Student: Which surface of the target does this nanobody cover? The target is an acetyltransferase from Synechococcales, and the chain shown may be one domain of it.
Target sequence: MTEQTSQAPSIEELIETITELTAYRERLFDDVVGLGKKLRLSQKKIDATIKEHPELTRIDEILTQLKLQRDTQESQA
Starting nanobody: QVQLVESGGGSVQAGGSLRLSCAASGNISSFGLMGWFRQAPGKEREGVAALRPRDGSTYYADSVKGRFTVSLDNAKNTVYLQMNSLKPEDTALYYCAAPDFGGIGLGLRPLLYSYWGQGTQVTVSA

This is the structural model for those sequences.
Amino acid sequence: MTEQTSQAPSIEELIETITELTAYRERLFDDVVGLGKKLRLSQKKIDATIKEHPELTRIDEILTQLKLQRDTQESQA
Amino acid sequence: QVQLVESGGGSVQAGGSLRLSCAASGNISSFGLMGWFRQAPGKEREGVAALRPRDGSTYYADSVKGRFTVSLDNAKNTVYLQMNSLKPEDTALYYCAAPDFGGIGLGLRPLLYSYWGQGTQVTVSA
């Protein structure tokens, strides 16, 4: 989690970032699946492409960290 | 090592214009996103405008749409923010920012931006 500003984010900023990153992930996921179908790849190859996709993997790591931070901050409110 | 340096800030009367520049030490086309943010005293930093170098997509806060324009000059490795019809509410310290090379950025959301300039002051008097 090295992309944060110099100030700790507000709970509102965390929630909005999670929402937007989730939406971005869904679009990227759909694009990867769509390209695989356009290229007539088997479902097995499409699944492997998703599993190995570096940007989807990085987004999932970031979402995990943001959601943990959100849950921690909400429990302290 | 990426350095971002803002310039072009100053004092103007309401209705005036300013153009901010953000010079980058790295290849600006390598960033997934370039953003302008601002922070007024006592307020949280907020997104103003952003540009995706790869396809030229732009993002604007509702409060600046139609008045501000973000643009890119690859030859000069510089991002600009043209600010027209300035209002006292636009008074703030303005920063340019970028995510890590190859990193994920979200339009006007500051949390995933990694590189930040020192800022340039814009003051708009009534």
């Amino acid at each position: 989690m090295t992309e944060q500003t110099s100030q700790a984010p507000s709970i509102e900023e965390l929630i909005e970032t999670i929402t937007e990153l989730t939406a971005y992930r869904e679009r990227l996921f759909d694009d990867v699946v769509g390209l695989g179908k356009k290229l007539r790849l088997s479902q097995k190859k499409i699944d492997a492409t998703i599993k190995e996709h570096p940007e989807l993997t990085r987004i999932d790591e970031i979402l995990t960290q943001l959601k943990l931070q959100r849950d921690t901050q909400e429990s302290q409110a | 090592q990426v350095q971002l340096v803002e310039s072009g800030g100053g004092s103007v009367q309401a209705g005036g214009s300013l153009r901010l520049s953000c010079a980058a030490s790295g290849n600006i086309s390598s960033f997934g996103l370039m953003g302008w943010f601002r922070q007024a005293p006592g307020k949280e930093r907020e997104g103003v405008a952003a540009l995706r170098p790869r396809d030229g997509s732009t993002y604007y806060a509702d409060s600046v749409k139609g008045r501000f324009t973000v643009s890119l000059d690859n030859a000069k490795n510089t991002v600009y923010l043209q600010m027209n019809s300035l209002k006292p509410e636009d008074t703030a310290l303005y920063y340019c920012a970028a995510p890590d090379f190859g990193g994920i950025g979200l339009g006007l959301r500051p949390l995933l931006y990694s590189y930040w300039g020192q800022g340039t002051q814009v003051t708009v008097s009534a």

Tutor: It covers a face built mostly from helices. One part is rich in acid: the target's E13, E16 and E20. Between and beside these acids lie less polar residues, the target's L14, T17 and L21, with P9 and L66 at one edge and E55 and I59 further along. The binder reaches this face almost entirely with its CDR3 loop. Binder R109 forms salt bridges with the three acids, L106, L111 and L112 rest on the less polar residues, and I104 sits against E55 and I59. All the structures and binding effects discussed here are computed predictions; none has been measured.

Student: Trial 1 makes the substitution I104F in CDR3. What does a ring do where the isoleucine was?

Tutor: Computed binding goes up, so I104F becomes the reference. I104 touches only the target's E55 and I59, whereas F104 reaches Y24, E55, R58, I59 and I62. The whole pose shifts too: binder F101 now lies against R58, and framework residue E44 gains a hydrogen bond to S10, although it also comes near E13, which has the same charge. A likely reason for the gain is that the larger aromatic side chain covers more of this largely apolar patch.

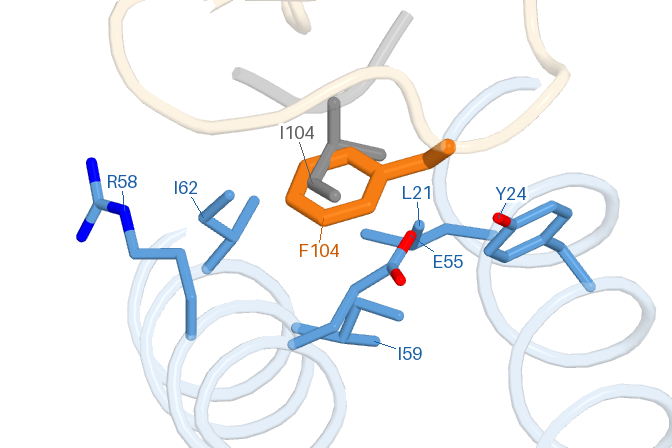
Close-up of I104F, with the old side chain in gray, the new one in orange and target residues including Y24, E55, I59 and I62 in blue. In every panel, a dashed line is a polar contact in that particular model; the text counts only contacts that most of the models share.

Student: Trial 2 combines F104I/L111F. One substitution restores the starting isoleucine, and the other puts a ring at a leucine that touches the target's P9, E13, L14 and T17. How does the pair fare?

Tutor: Predicted binding is far weaker, and the reference stays. The model can no longer place either side chain reliably, so there are no new contacts to compare. F104I gives up the broad contact seen in trial 1, and phenylalanine may be too bulky for the place L111 fills, but the pair cannot be separated.

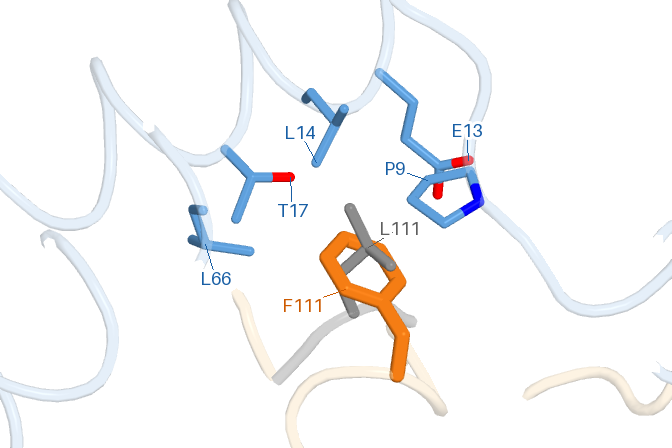
Close-up of L111F, with target residues P9, E13, L14, T17 and L66.

Student: Trial 3 takes two other CDR3 leucines and makes them polar: L106R/L112N. In the reference, L106 lies on the target's E20, L21 and Y24, and L112 on T17 and L21. What is the effect?

Tutor: The modelled interaction gets much weaker, and the reference is kept. Neither new residue settles into a dependable position. Both leucines rest on the target's L21, so polar replacements probably suit that spot poorly, even with the acid E20 close to position 106. Which substitution costs more is unknown.

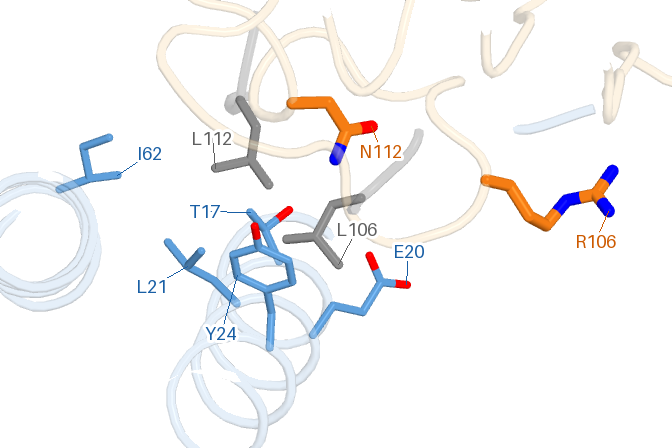
Close-up of L106R/L112N, with target residues T17, E20, L21, Y24 and I62.

Student: Trial 4 changes position 112 alone, with L112M. Methionine is also apolar, so is it equivalent?

Tutor: No, L112M is predicted to impair binding, though less severely than the pairs just discussed. M112 keeps its contact with the target's L21 but loses the one with T17. That loss may explain the drop, and it suggests that shape matters here as well as polarity. The reference does not change.

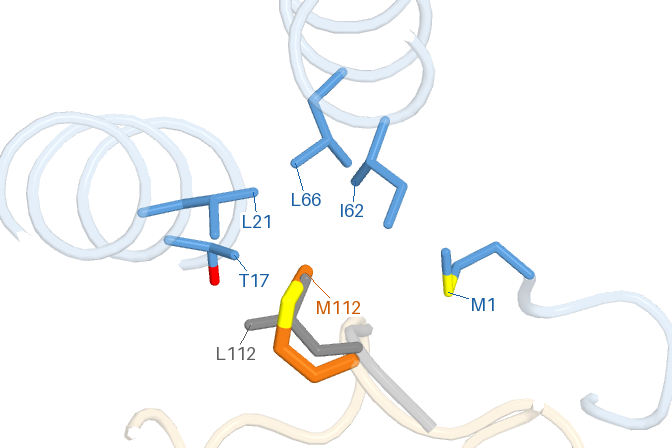
Close-up of L112M, with target residues including T17, L21, I62 and L66.

Student: Trial 5 is G105E. The CDR3 glycine makes only slight contact with the target's Y24, and the positively charged R27 is nearby. What does an acid do there?

Tutor: Computed binding goes down, and G105 is retained. Yet the contacts look richer: E105 lies against Y24 and forms a salt bridge with R27. They do not explain the result. A new salt bridge is no guarantee of a better prediction.

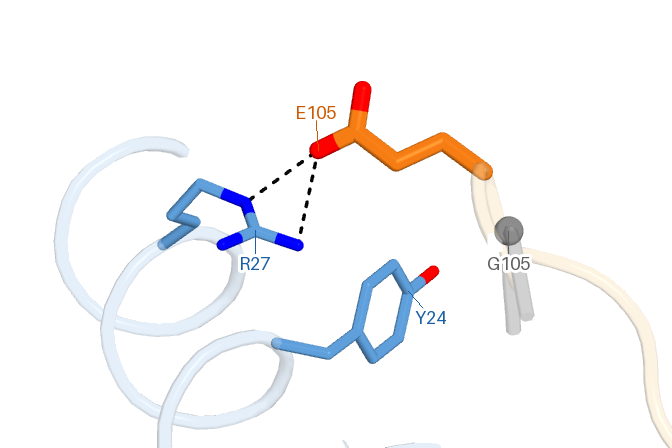
Close-up of G105E, with target residues Y24 and R27.

Student: Trial 6 returns to the two leucines and gives both of them rings: L106F/L112Y. Does aromatic bulk help on L21 and its neighbors?

Tutor: Predicted binding is far weaker, and the leucines stay. The model finds no trustworthy arrangement for F106 or Y112, so the old contacts with the target's T17, E20, L21 and Y24 cannot be counted on. The rings may simply be too large for the space the leucines occupy, but the trial does not show whether one or both are at fault.

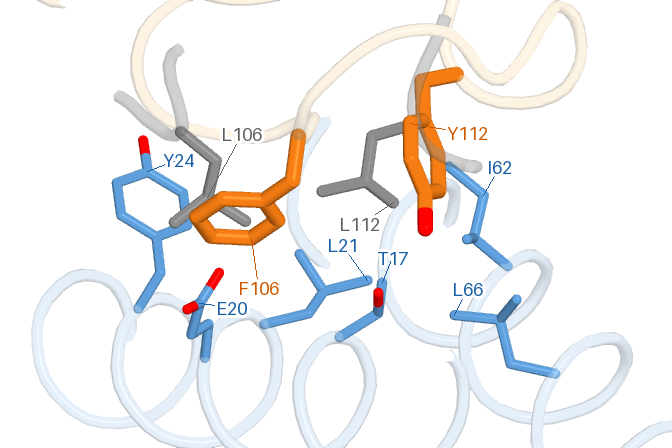
Close-up of L106F/L112Y, with target residues including T17, E20, L21 and Y24.

Student: Trial 7 makes four substitutions at once: D100N/F101I/F104V/L112Y. In the reference, binder D100 has a salt bridge with the target's R58, and F101 rests on E55 and R58. What happens to the set?

Tutor: The set is predicted to impair binding severely, so the reference stands. None of the four new side chains has a well-defined place. One plausible contribution is charge: asparagine is neutral and cannot replace D100's salt bridge with R58. The set also removes two rings and adds one at position 112, so the blame cannot be divided.

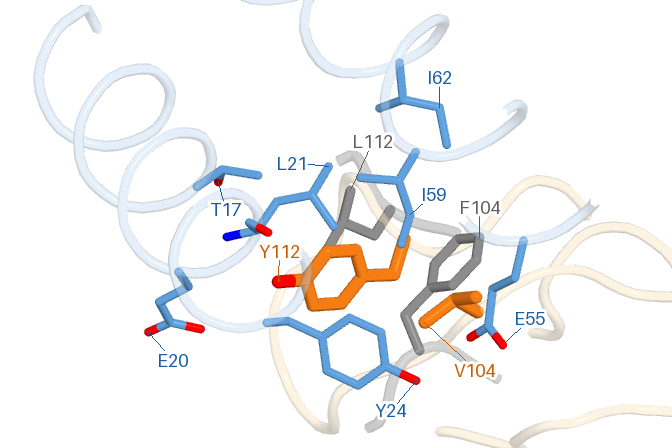
Close-up of F104V and L112Y from trial 7, with the variant laid onto the earlier design's pose and target residues including T17, L21, Y24 and I59.

Student: Trial 8 is F101Q/R109S/L111F/L112Y. It includes R109, the residue paired with the target's three acids. How does it come out?

Tutor: The modelled interaction gets far weaker, and nothing is carried forward. R109 bridges E13, E16 and E20 in the reference, while serine has no charge to offer them, which probably hurts. Still, three other contact residues change at the same time, and the model is unsure where any of the four belongs.

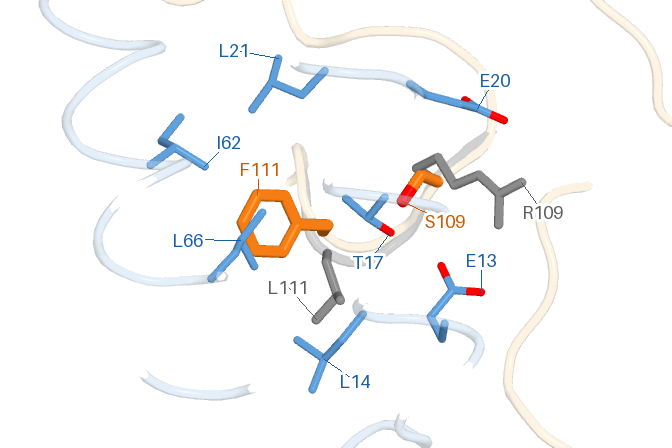
Close-up of R109S and L111F from trial 8, with the variant laid onto the earlier design's pose and target residues including E13, L14, T17 and E20.

Student: Trial 9 combines D100N/F104V/L106G/L111R. The last one places a positive charge near the target's E13. Is that enough to pay for the other three?

Tutor: Computed binding goes down by a large margin, and the reference remains. No reliable placement emerges for the new residues, R111 included, so a pairing with E13 cannot be claimed. L106G removes the whole side chain that covered E20, L21 and Y24, and that lost bulk is one likely cost among several.

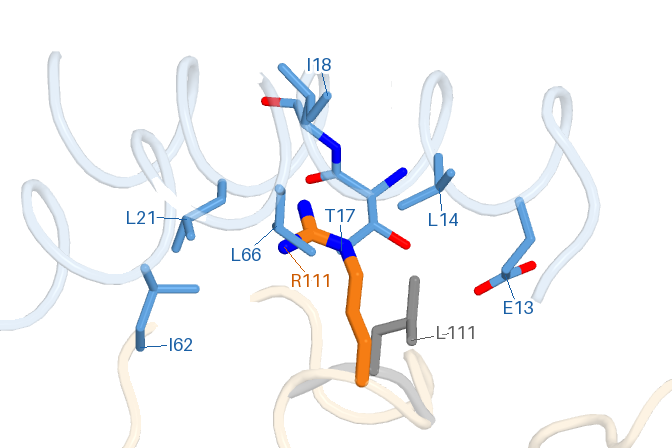
Close-up of L111R from trial 9, with the variant laid onto the earlier design's pose and target residues including E13, L14, T17 and L66.

Student: Trial 10 is F101R/F104S/L106Y/L112T, which touches most of the apolar side of the loop. What is the prediction?

Tutor: Predicted binding is much weaker, and the design is set aside. Again, the computed structure leaves all four positions uncertain. F104 spans the target's Y24, E55, R58, I59 and I62, and a small, polar serine probably cannot cover that area. The other three substitutions may matter just as much.

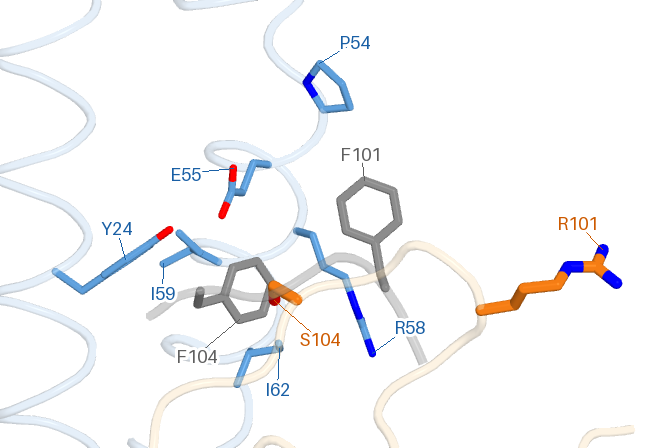
Close-up of F101R and F104S from trial 10, with the variant laid onto the earlier design's pose and target residues including Y24, E55, R58 and I59.

Student: Trial 11 keeps a ring at 104 but adds a hydroxyl, in the set G103N/F104Y/L111T/L112T. G103 only grazes the target's Y24 and E55. Does the ring rescue the group?

Tutor: It does not; this set is predicted to impair binding strongly, and the reference holds. The model gives no firm position to Y104, N103 or either threonine. Threonine is smaller and more polar than leucine, so L111T and L112T likely give up apolar contact. Whether F104Y is harmful by itself remains open.

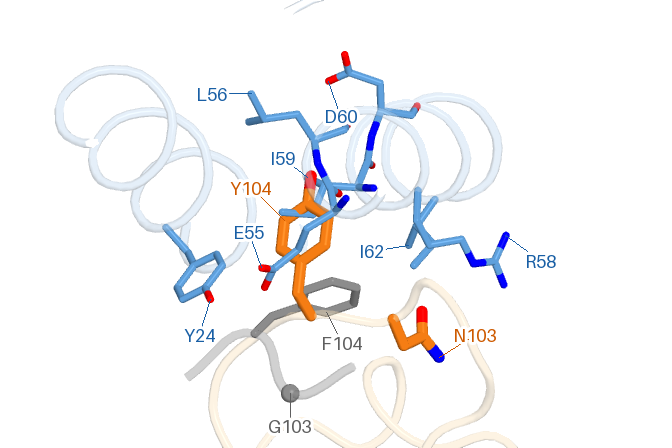
Close-up of G103N and F104Y from trial 11, with the variant laid onto the earlier design's pose and target residues including Y24, E55, R58 and I59.

Student: Trial 12 goes back to a single position with G105D. Aspartate is the shorter acid. How does it compare with the glycine?

Tutor: Binding is predicted to be weaker, so the glycine stays. D105 only grazes the target's Y24, just as G105 does, and it forms no salt bridge with R27, perhaps because its side chain is short. Elsewhere, binder R109 loses its contact with T17, which may add to the drop.

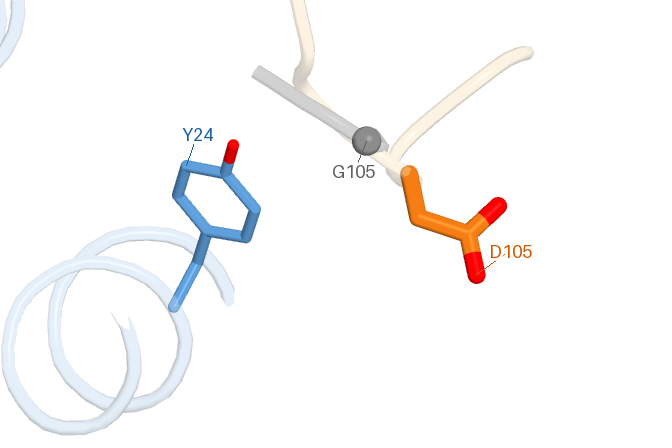
Close-up of G105D, with target residue Y24.

Student: Trial 13 is F104L/G105P/P110S/L111R. P110 sits against the target's E13 in the reference. What does this group do?

Tutor: The modelled interaction becomes far weaker, and the reference is unchanged. The four new residues have no dependable pose. Leucine at 104 is apolar but lacks the ring, and R111 brings charge to a place where leucine touches P9 and L14 as well as E13. Mixed polarity is a possible problem there, though no single substitution can be blamed.

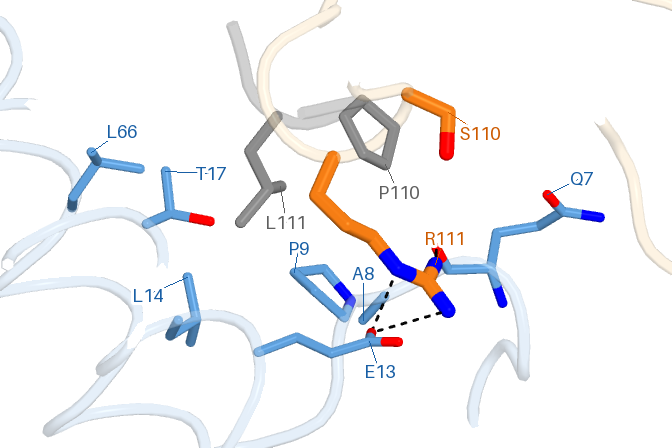
Close-up of P110S and L111R from trial 13, with target residues including P9, E13, L14 and T17.

Student: Trial 14 pairs P110Y/L112I. One adds a large aromatic residue near E13, and the other merely reshapes an apolar side chain. What results?

Tutor: The pair is predicted to improve binding and becomes the reference. Y110 still rests on the target's E13, as P110 did, while I112 touches T17 and L21 only lightly. The pose shifts, and the side chain of binder E44 now hydrogen-bonds to the backbone of S10 and lies against E13. Those E44 contacts may contribute, but this trial alone cannot say which substitution matters.

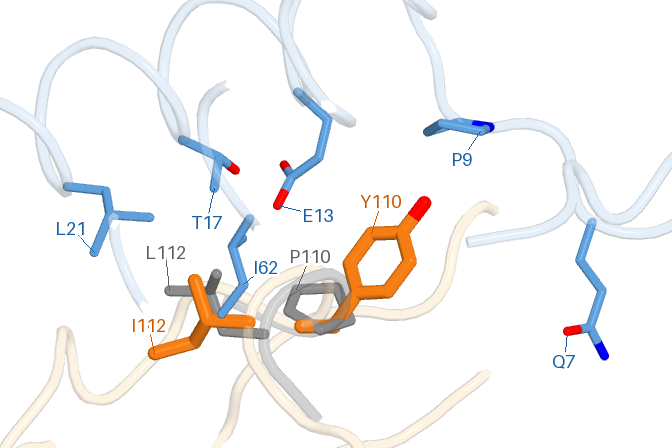
Close-up of P110Y/L112I, with target residues including P9, E13, T17 and L21.

Student: Trial 15 tests part of that with Y110P, leaving I112 in place. Does the proline do as well as the tyrosine?

Tutor: Computed binding goes down sharply, so Y110 is kept. This isolates position 110: with I112 present, tyrosine is strongly preferred to proline. Both touch E13, so the direct contact does not separate them. With proline, however, E44 loses its hydrogen bond to the backbone of S10 and its contact with E13. The larger tyrosine may help to hold the arrangement that E44 needs.

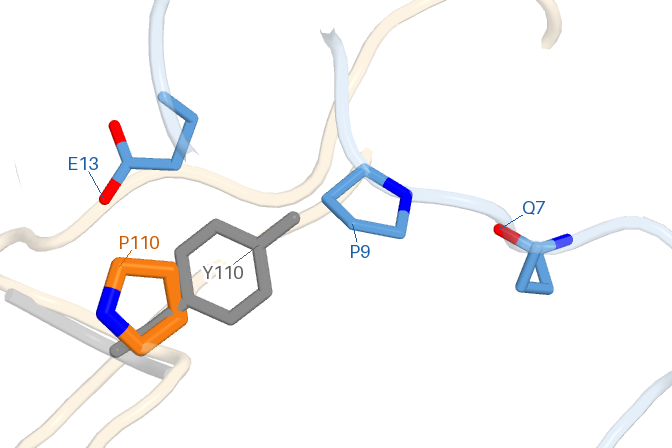
Close-up of Y110P, with target residues Q7, P9 and E13.

Student: Trial 16 is P99L/G105E/I112L/S114E. It brings E105 back in new company, restores leucine at 112 and puts a second acid near the target's R58. How does this set fare?

Tutor: Predicted binding is stronger, and the set becomes the reference. E105 forms a salt bridge with R27, and E114 forms one with R58, where S114 made only slight contact. L112 rests on T17 again. In exchange, D100 loses its own salt bridge with R58, and position 99 has no steady target contact before or after. Opposite charges at R27 and R58 are a reasonable explanation, but the credit belongs to the set, especially as G105E was unfavorable alone in trial 5.

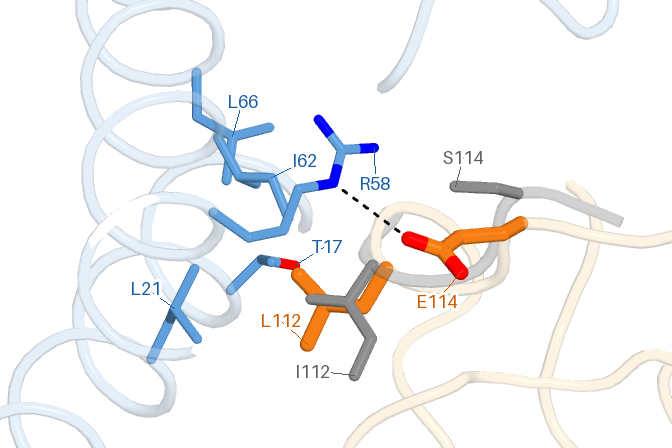
Close-up of I112L and S114E from trial 16, with target residues including T17, L21, R58 and L66.

Student: Trial 17 is Y110I/L111F. In this reference, L111 touches the target's P9, E13, L14, T17 and L66. Can the ring move from 110 to 111?

Tutor: Binding is predicted to be far weaker, and the reference stays. Neither I110 nor F111 finds a credible position in the model. Isoleucine lacks tyrosine's ring, and phenylalanine is bulkier than the leucine it replaces; either could be responsible.

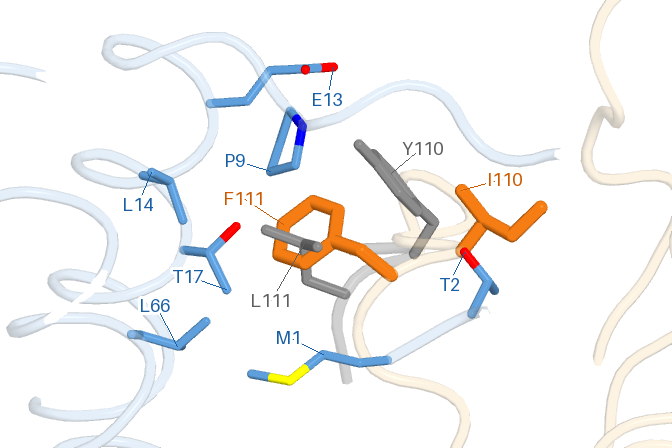
Close-up of Y110I/L111F, with target residues including P9, E13, L14 and L66.

Student: Which design is best overall, and how does it differ from the start?

Tutor: It is the design from trial 16, whose computed binding is far stronger than the starting design's. It carries P99L/I104F/G105E/P110Y/S114E, with L112 as it was at the start.
Final nanobody: QVQLVESGGGSVQAGGSLRLSCAASGNISSFGLMGWFRQAPGKEREGVAALRPRDGSTYYADSVKGRFTVSLDNAKNTVYLQMNSLKPEDTALYYCAALDFGGFELGLRYLLYEYWGQGTQVTVSA

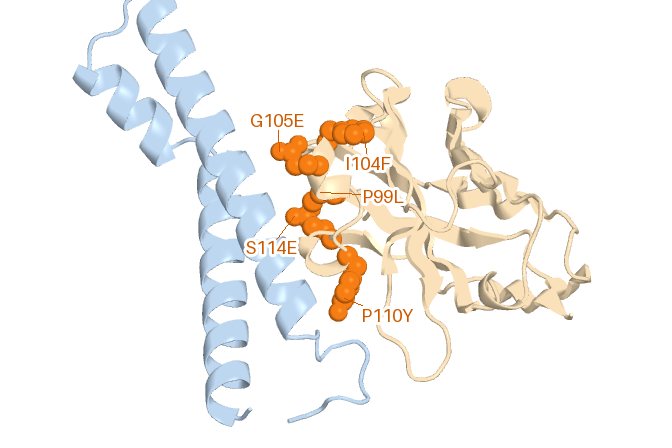
The whole final complex, with the target in pale blue, the binder in pale orange and the side chains that differ from the start as orange spheres.

Student: What, then, does this target want from a binder?

Tutor: The predictions favor matching each part of the surface with its own kind of side chain. The apolar patch around Y24, I59 and I62 favors an aromatic residue. I104F helped alone, though in the final model it is F101 that covers this patch, and F104 is no longer a main contact. The neighboring stretch with L14, T17, L21 and L66 favors leucines at 106, 111 and 112. At 112, methionine alone was weaker, while isoleucine was tolerated beside Y110. Changes at 106 and 111 always came in company, so the case for those leucines is suggestive.

The acids E13, E16 and E20 suit a positive charge, which R109 supplies, although it too was never changed alone. R27 and R58 suit acids, as E105 and E114 show, but only as part of a set: either acid tried alone at 105 lowered predicted binding. At 110, tyrosine is clearly favored over proline when I112 is present, and E44 beside S10 appears to depend on it.

What the predictions advise against is polar or oversized replacements at the leucines, loss of the ring at 104, and many simultaneous changes to contact residues. Those last trials also teach least, because a collapse in the model does not reveal which substitution caused it.